# Designing a minibinder against an Akkermansia DUF374 protein

A protein surface that mixes nonpolar and charged groups poses a chemical dilemma: a binder must cover the former closely without cutting the latter off from water or other polar partners. The site considered here, on a DUF374 domain-containing protein from Akkermansia, is such a surface, assembled from helices, strands and loops.

The target sequence, which may be one domain of the protein, is: MLLLNPIVRKTSEKRSRWWTRLAGFGLWSVLQPICMSLNIRSIKEEHDDVYTAPFLVALWHNRTMVPGYAWSLAQKPLKMSVLTSASKDGALVEAVCRHFGLGAVRGSSGRRGALAYMEMMRKVQEGDVCFCFTPDGPRGPIYEVHHGIVKLASQSGLPIVPVCIEYESCWRLNKTWDRYAIPKPCSNVNILWKKRLFIPPDATDEQVADYARLLAGLLGEGLPDFPPLNQSLLCKSSMENK

The starting design, a minibinder of 78 residues, is: MTPEERKKRNEELFKELEEVFKKLDEKDDDGIDEAEVNKLLKKKFPHPGLQAFLSEDPYIFGPLDEEDKEILARARRR

Computed backbone of the complex, before any changes:
């Protein structure tokens, strides 16, 4: 594989300030004891041999607290990377992820987005990395799958593995758009790895929309607040009157 | 399309992207118009996965940072 030119390397290696690393360690240090108190089970709908790198992982934005910890404990841990921005906020995310043994690919829209895409696909060619996405982020709406992960799967040929995370007991941050869930200490957590979803190559816009709806259903199955009430009741249009 | 054909297609995309970035390196970085580069990339590379990364509404990367916002604001004024 050809090496990327200097401008690509320069823009993808945003300087990480030492205090950002310290903040990442601090946040990880708070998260780690809570996660250690949990009884976590991973349940796979397909045989373990099926879940071999590379693949795309999709999970809801409001369920991101536990996966990093749980994956760090796996007997044969997958190399997992998240995509994050080149900003200071992205540097913090990267710092936290590294303490959980996760990688990160930093990029943004436009030219930096293309550089991030190339870096991701280079890691895929190496054959041992999975990429994690929250398809309803960064701004929601809650539980709505944006088409980007579906388009990426269609082009790359990587399957999407829906990962549904169920908390026995949790707190919800009801003021956030995603109603972020924090599992209560000492409670049970199930991580369900669902069957791989394969997207046809060169998927049409209609196919992309259909698969996005399918993925949302797979991720939402079994969640007490899925589907969200605002989508089911008040679709803003008066078309309920027919 | 087989897995091998898809891999070859993506490798060709990589080569073309590297050529574009090499040509951009030949220019003064201070003179690079990021809005025109983004427009060029969107037009030149119809690949759906890459298009997802080129979106001005970057569903994949999370919130726009201040650098992204400045770049987009400049693009709109052109």
């Amino acid at each position: 594989m050809l090496l990327l030119n200097p401008i690509v390397r320069k823009t993808s290696e945003k300087r990480s300030r030492w205090w950002t690393r310290l903040a990442g360690f601090g946040l990880w240090s708070v998260l780690q004891p809570i996660c250690m108190s949990l009884n976590i089970r991973s349940i796979k709908e397909e045989h373990d041999d099926v879940y071999t790198a590379p693949f795309l992982v999709a999970l809801w934005h409001n369920r991101t607290m536990v996966p990093g910890y749980a994956w760090s404990l796996a007997q044969k841990p997958l190399k997992m990377s998240v995509l994050t921005s080149a900003s200071k906020d992205g540097a913090l995310v990267e710092a936290v992820c590294r303490h959980f043994g996760l990688g990160a690919v930093r990029g943004s829209s436009g030219r930096r987005g293309a550089l991030a895409y190339m870096e991701m696909m280079r890691k895929v060619q190496e054959g041992d990395v999975c990429f994690c996405f929250t398809p309803d982020g960064p701004r929601g709406p809650i539980y709505e799958v944006h088409h980007g992960i579906v388009k990426l799967a269609s082009q790359s040929g990587l399957p999407i593995v829906p990962v549904c995370i169920e908390y026995e007991s949790c707190w919800r941050l009801n003021k956030t758009w995603d109603r972020y869930a924090i599992p209560k200490p000492c409670s049970n957590v199930n991580i369900l790895w669902k069957k791989r979803l394969f997207i046809p190559p060169d998927a049409t816009d209609e196919q992309v929309a259909d698969y996005a709806r399918l993925l949302a259903g797979l991720l939402g199955e079994g969640l007490p607040d899925f589907p969200p009430l605002n989508q089911s009741l008040l679709c803003k249009s008066s078309m309920e009157n027919k | 399309m087989t897995p091998e054909e898809r891999k070859k297609r993506n490798e060709e995309l990589f080569k073309e992207l590297e050529e574009v970035f090499k040509k951009l390196d030949e220019k003064d970085d201070d003179g690079i118009d990021e809005a025109e580069v983004n427009k060029l990339l969107k037009k030149k590379f119809p690949h759906p996965g890459l298009q997802a990364f080129l979106s001005e509404d970057p569903y994949i990367f999370g919130p726009l940072d201040e650098e992204d916002k400045e770049i987009l604001a400049r693009a709109r004024r052109r």

Every structure and outcome below reflects how a computational model sees the interface, and none is an experimental measurement. Each mutant is made from, and compared with, the best design so far, called the parent sequence. The starting design has no reliably predicted position on the target.

## 1. E18H

Binder E18, in helix 1, has no assignable contacts while the binder is unplaced. Replacing it with histidine is predicted to be harmless but brings no gain. The mutant likewise finds no definite position, and the parent sequence is kept.

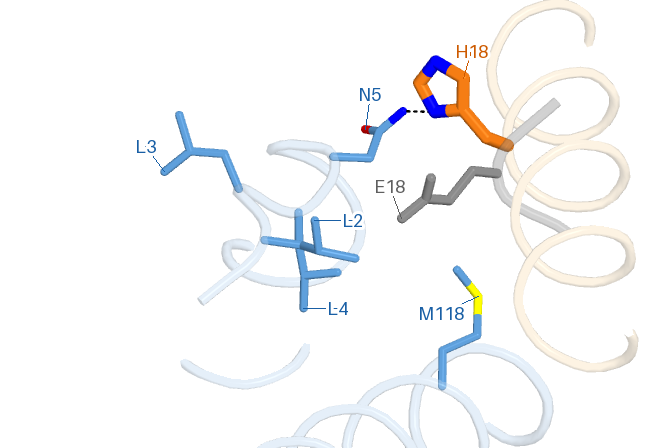
E18H near target L2, L3, L4, N5 and M118, with the old side chain in gray, the new one in orange and target residues in blue. Only one of the repeated predictions is pictured each time, with dashes for its possible hydrogen bonds; only those that persist from model to model count as bonds in the text.

## 2. F21L

Binder F21, further along helix 1, also lacks a known partner. With leucine here, predicted affinity increases, and the mutant becomes the parent sequence. The binder now takes up a defined position, with L21 against the target's helical residues R111, A114 and L115. A branched aliphatic side chain plausibly fits this patch more easily than a broad, rigid ring.

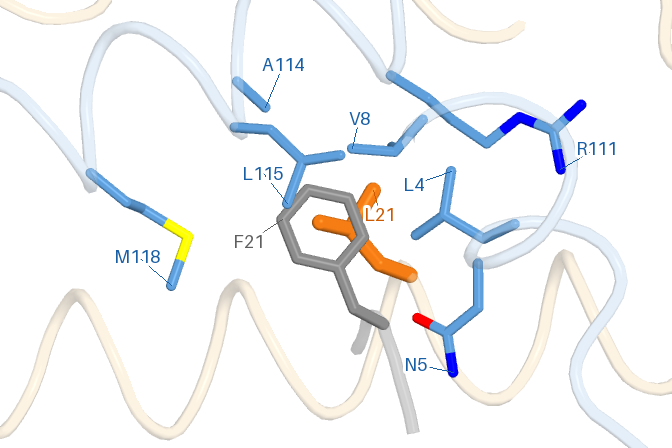
F21L with target residues including R111, A114, L115 and M118.

## 3. L41V/L50W/D65S

Binder L41, in helix 2, grazes target G110 and A114. L50, in helix 3, rests on target Y117 and hydrogen-bonds through its backbone to Q155, while the loop residue D65 has no lasting contact. The combination is predicted to be very damaging and is discarded. The binder can no longer be placed reliably. Tryptophan may crowd Y117, but no replacement can be blamed individually.

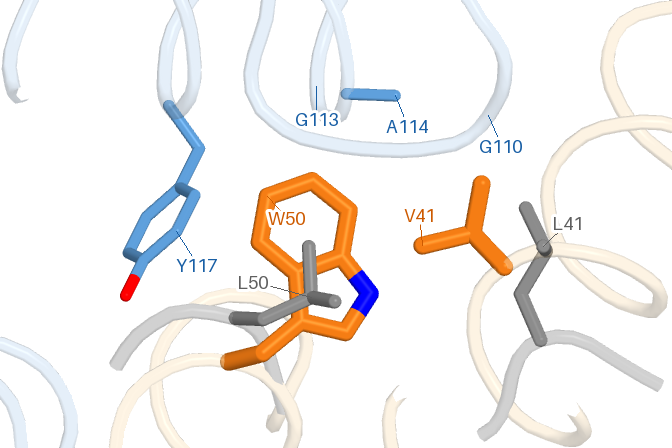
L50W and L41V with target G110, G113, A114 and Y117.

## 4. L13M

Binder L13, in helix 1, lies against target Y117. The methionine mutant ranks about level with the parent sequence, which stays. M13 meets the same tyrosine, suggesting that either flexible, nonpolar side chain can cover this part of the ring.

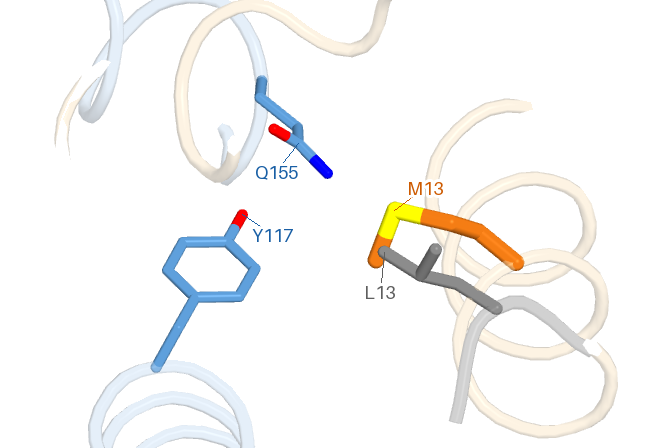
L13M beside target Y117 and Q155.

## 5. L17F

One turn further along helix 1, binder L17 contacts target A114 and M118. Phenylalanine is expected to reduce affinity sharply and is not retained. The model loses any dependable placement of the binder. Since both side chains are hydrophobic, shape is the likely cause: a ring may not fit where the two helices approach closely.

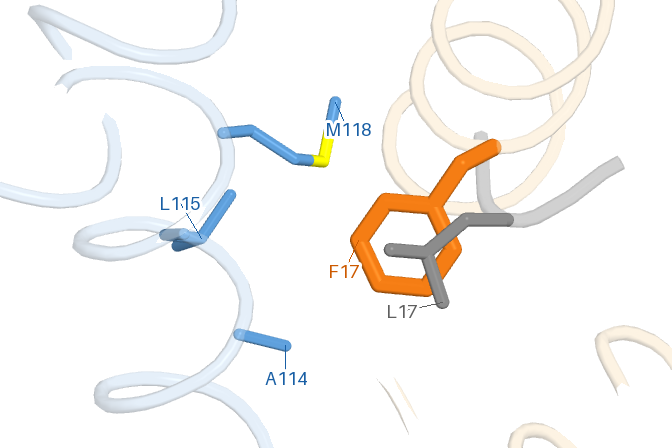
L17F with target A114, L115 and M118.

## 6. E11Q

Binder E11, in helix 1, only brushes target Q125. Removing its charge is predicted to be tolerated, without benefit, so the parent sequence stands. Q11 makes no persistent contact, as might be expected of a largely solvent-facing position.

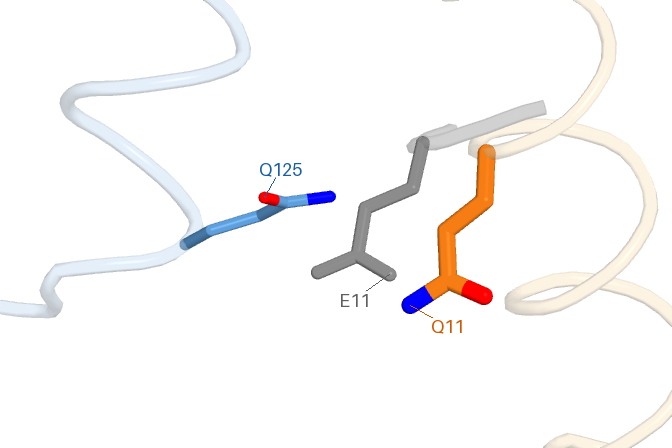
E11Q and target Q125.

## 7. V37D/G49H/D65E

Binder V37, in helix 2, sits against target G110, and G49, in helix 3, forms a backbone hydrogen bond to target Q155. D65 has no regular partner. This mutant ranks far worse and is set aside. No trustworthy complex emerges. Burying an aspartate against glycine could be costly, as could adding bulk at position 49, but these effects cannot be separated.

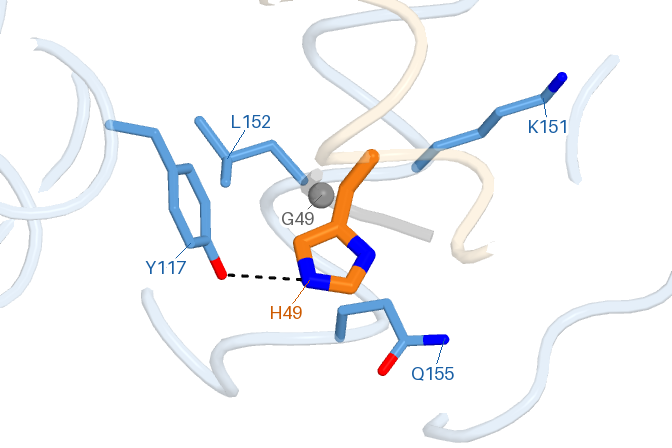
G49H among target Y117, K151, L152 and Q155.

## 8. N38L

Binder N38, in helix 2, touches the target loop at S109 and G110 and hydrogen-bonds to the G110 backbone. Leucine is expected to enhance affinity greatly, and this mutant becomes the parent sequence.

L38 lies against G110 without the hydrogen bond, and the binder shifts. Binder F14, I60 and F61 gain contacts with target R122, F133 and T84, respectively. Target R111 loses its packing with binder L21 and E34, and its backbone no longer hydrogen-bonds to E34. Giving up a directional polar bond may free the binder to settle more fully against the target's strands, so the benefit probably extends well beyond the leucine itself.

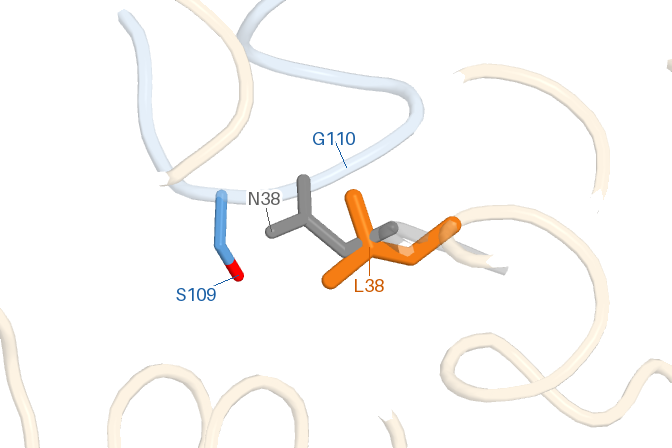
N38L beside target S109 and G110.

## 9. G49I

Binder G49 still hydrogen-bonds through its backbone to target Q155. With isoleucine in its place, predicted affinity decreases steeply, and the replacement is dropped. I49 reaches target K151, L152 and Q155, and binder R6 gains S156. However, binder L50 loses its backbone bond to Q155, P48 leaves K151, and F14 leaves R122. In this setting, the added side chain seems to disturb the close approach of helix 3 without enough compensation.

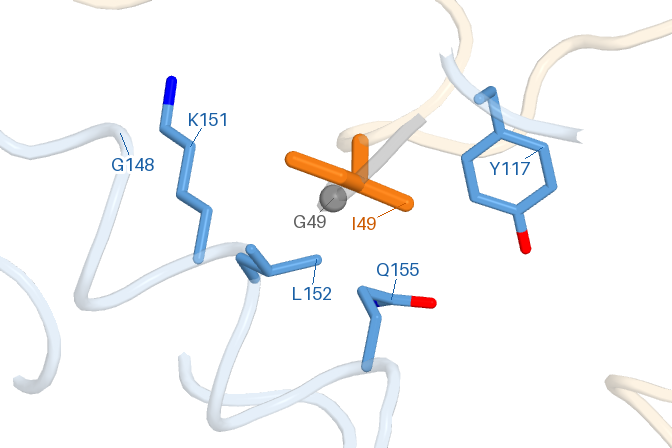
G49I with target Y117, G148, K151, L152 and Q155.

## 10. N10D

Binder N10, in helix 1, hydrogen-bonds to the backbone of target Q155 and S156. Aspartate leaves predicted affinity essentially unchanged, and the parent sequence is kept. Unable to donate hydrogen bonds, D10 only skims these residues, but binder R9 now bonds to the Q155 backbone, which may compensate. The loss of contacts from binder M1 and R6 to target P201, and from Y59 to R139, has no evident net cost.

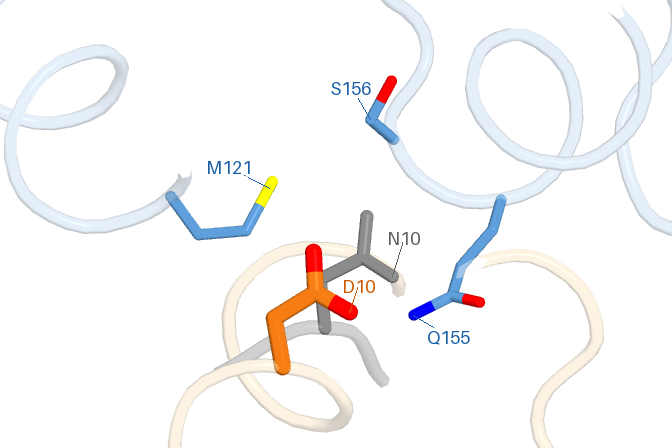
N10D near target M121, Q155 and S156.

## 11. G49L

Leucine now replaces binder G49, the backbone partner of target Q155. The change is predicted to be highly harmful and is not carried forward. L49 contacts target Y117, L152 and Q155, while binder R6 reaches S156 and E67 pairs with R112. As with isoleucine, binder L50 loses its bond to Q155 and P48 its contact with K151; F53 also leaves target L83. The shared losses suggest that bulk here, added alone, unseats helix 3 whichever way the side chain branches.

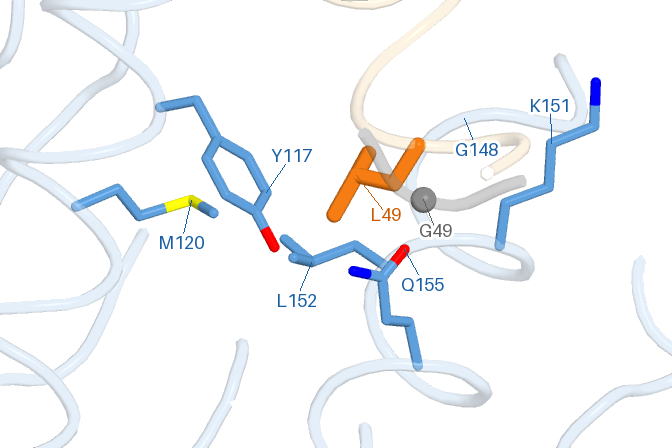
G49L with target residues including Y117, K151, L152 and Q155.

## 12. E34W

Binder E34, in helix 2, forms a salt bridge with target R111. The tryptophan mutant ranks much worse and is rejected. W34 rests against R111 but cannot offset its charge, which probably explains the decline. New salt bridges from binder D65 and D68 to target R112 do not make up the difference.

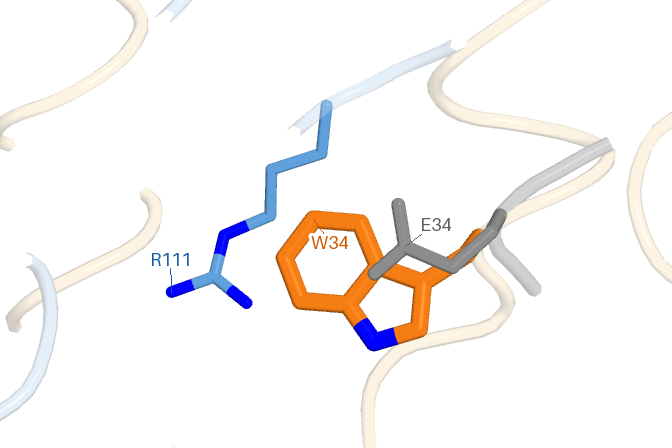
E34W and target R111.

## 13. L13K/L21V/E34W

In the parent sequence, binder L13 covers target Y117, L21 meets A114 and L115, and E34 pairs with R111. Together, the replacements are expected to reduce affinity severely, and none is kept. The binder's position becomes uncertain. E34W is already predicted to be damaging alone, so the further costs of a charged lysine and a shorter valine remain unknown.

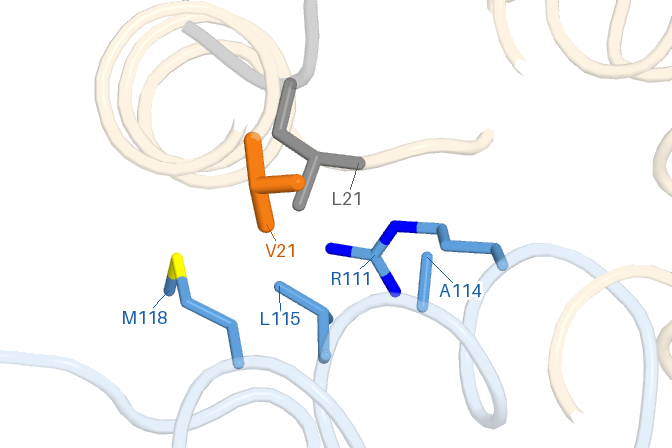
L21V with target R111, A114, L115 and M118.

## 14. G49I/A52I/Y59W

In helix 3, binder G49 makes its backbone bond to target Q155 and A52 lightly touches G148. Y59, in the following loop, lies against target R139. The combination is predicted to be advantageous and becomes the parent sequence.

I49 now contacts target Y117, M121, Q155 and S156; I52 covers K151 and L152; and W59 reaches F133, G148 and I149. Binder L50 again loses its bond to Q155 but gains A114, P48 moves from K151 to Q155, and R9 hydrogen-bonds to Q155. Binder M1 leaves target P201.

Because G49I alone ranks far worse on the same parent sequence, one or both of its companions must change the balance. Their broader nonpolar contact may support a different seating of helix 3, one that accommodates I49. Their individual contributions are unresolved.

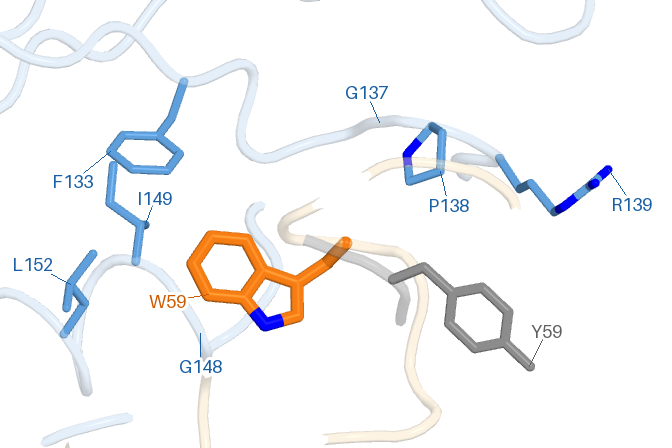
Y59W with target residues including F133, R139, G148, I149 and L152.

## 15. S55G

Binder S55, in the loop after helix 3, has no sustained contact with the target. Glycine is predicted to be helpful and is retained. G55 has no lasting contact either, but binder I60 regains target F133 while P58 leaves P138. The contacts do not fully explain the gain, although glycine's backbone freedom may ease the loop into place.

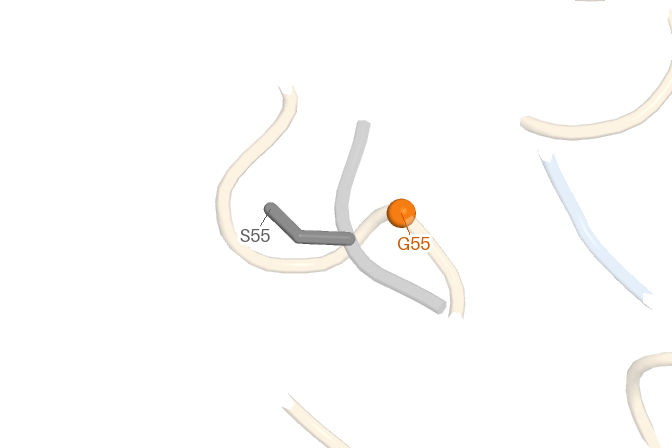
S55G, with no target residue close enough to be drawn.

## What the predictions favor at this site

The best design overall carries F21L/N38L/G49I/A52I/S55G/Y59W, ranks far better than the start and has a confidently modelled interface.

Its sequence is: MTPEERKKRNEELFKELEEVLKKLDEKDDDGIDEAEVLKLLKKKFPHPILQIFLGEDPWIFGPLDEEDKEILARARRR

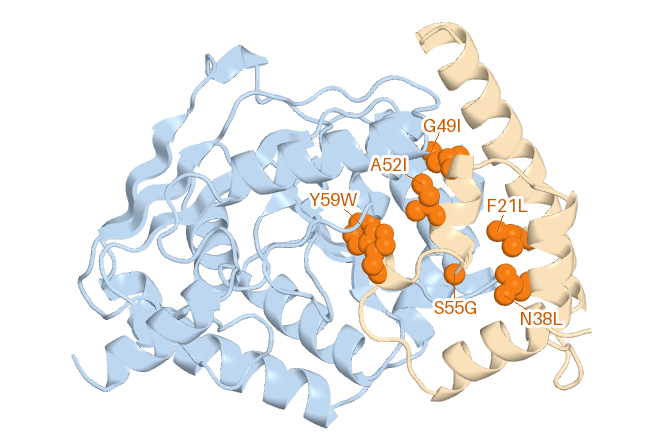
The final complex, with the target in pale blue, the binder in pale orange and side chains that differ from the start as orange spheres.

The predictions favor a nonpolar face against the target helix spanning A114 to M121, supplied by binder L13, F14, L17, L21, L50 and F53. Leucine is preferred to phenylalanine at both 17 and 21, whereas 13 also accepts methionine. Over target G110, leucine at binder position 38 is strongly favored over asparagine.

Binder I49, I52 and W59 extend this coverage toward target F133, I149, L152 and Q155, and are best treated as a set. The loop containing W59 favors glycine at 55 and also brings I60 and F61 against the target's strands, where F61 forms a backbone hydrogen bond with S85, although these two positions are untested.

Polar contacts border this core. Target R111 pairs with binder D28 and E34, and the predictions favor keeping the acid at 34. Binder R6 and N10 bond to the target backbone at S154 and Q155, though position 10 tolerates aspartate and nearby 11 tolerates glutamine. The changes to avoid, by these predictions, are phenylalanine at 17 or 21, tryptophan at 34, and a bulky side chain at 49 without supporting replacements.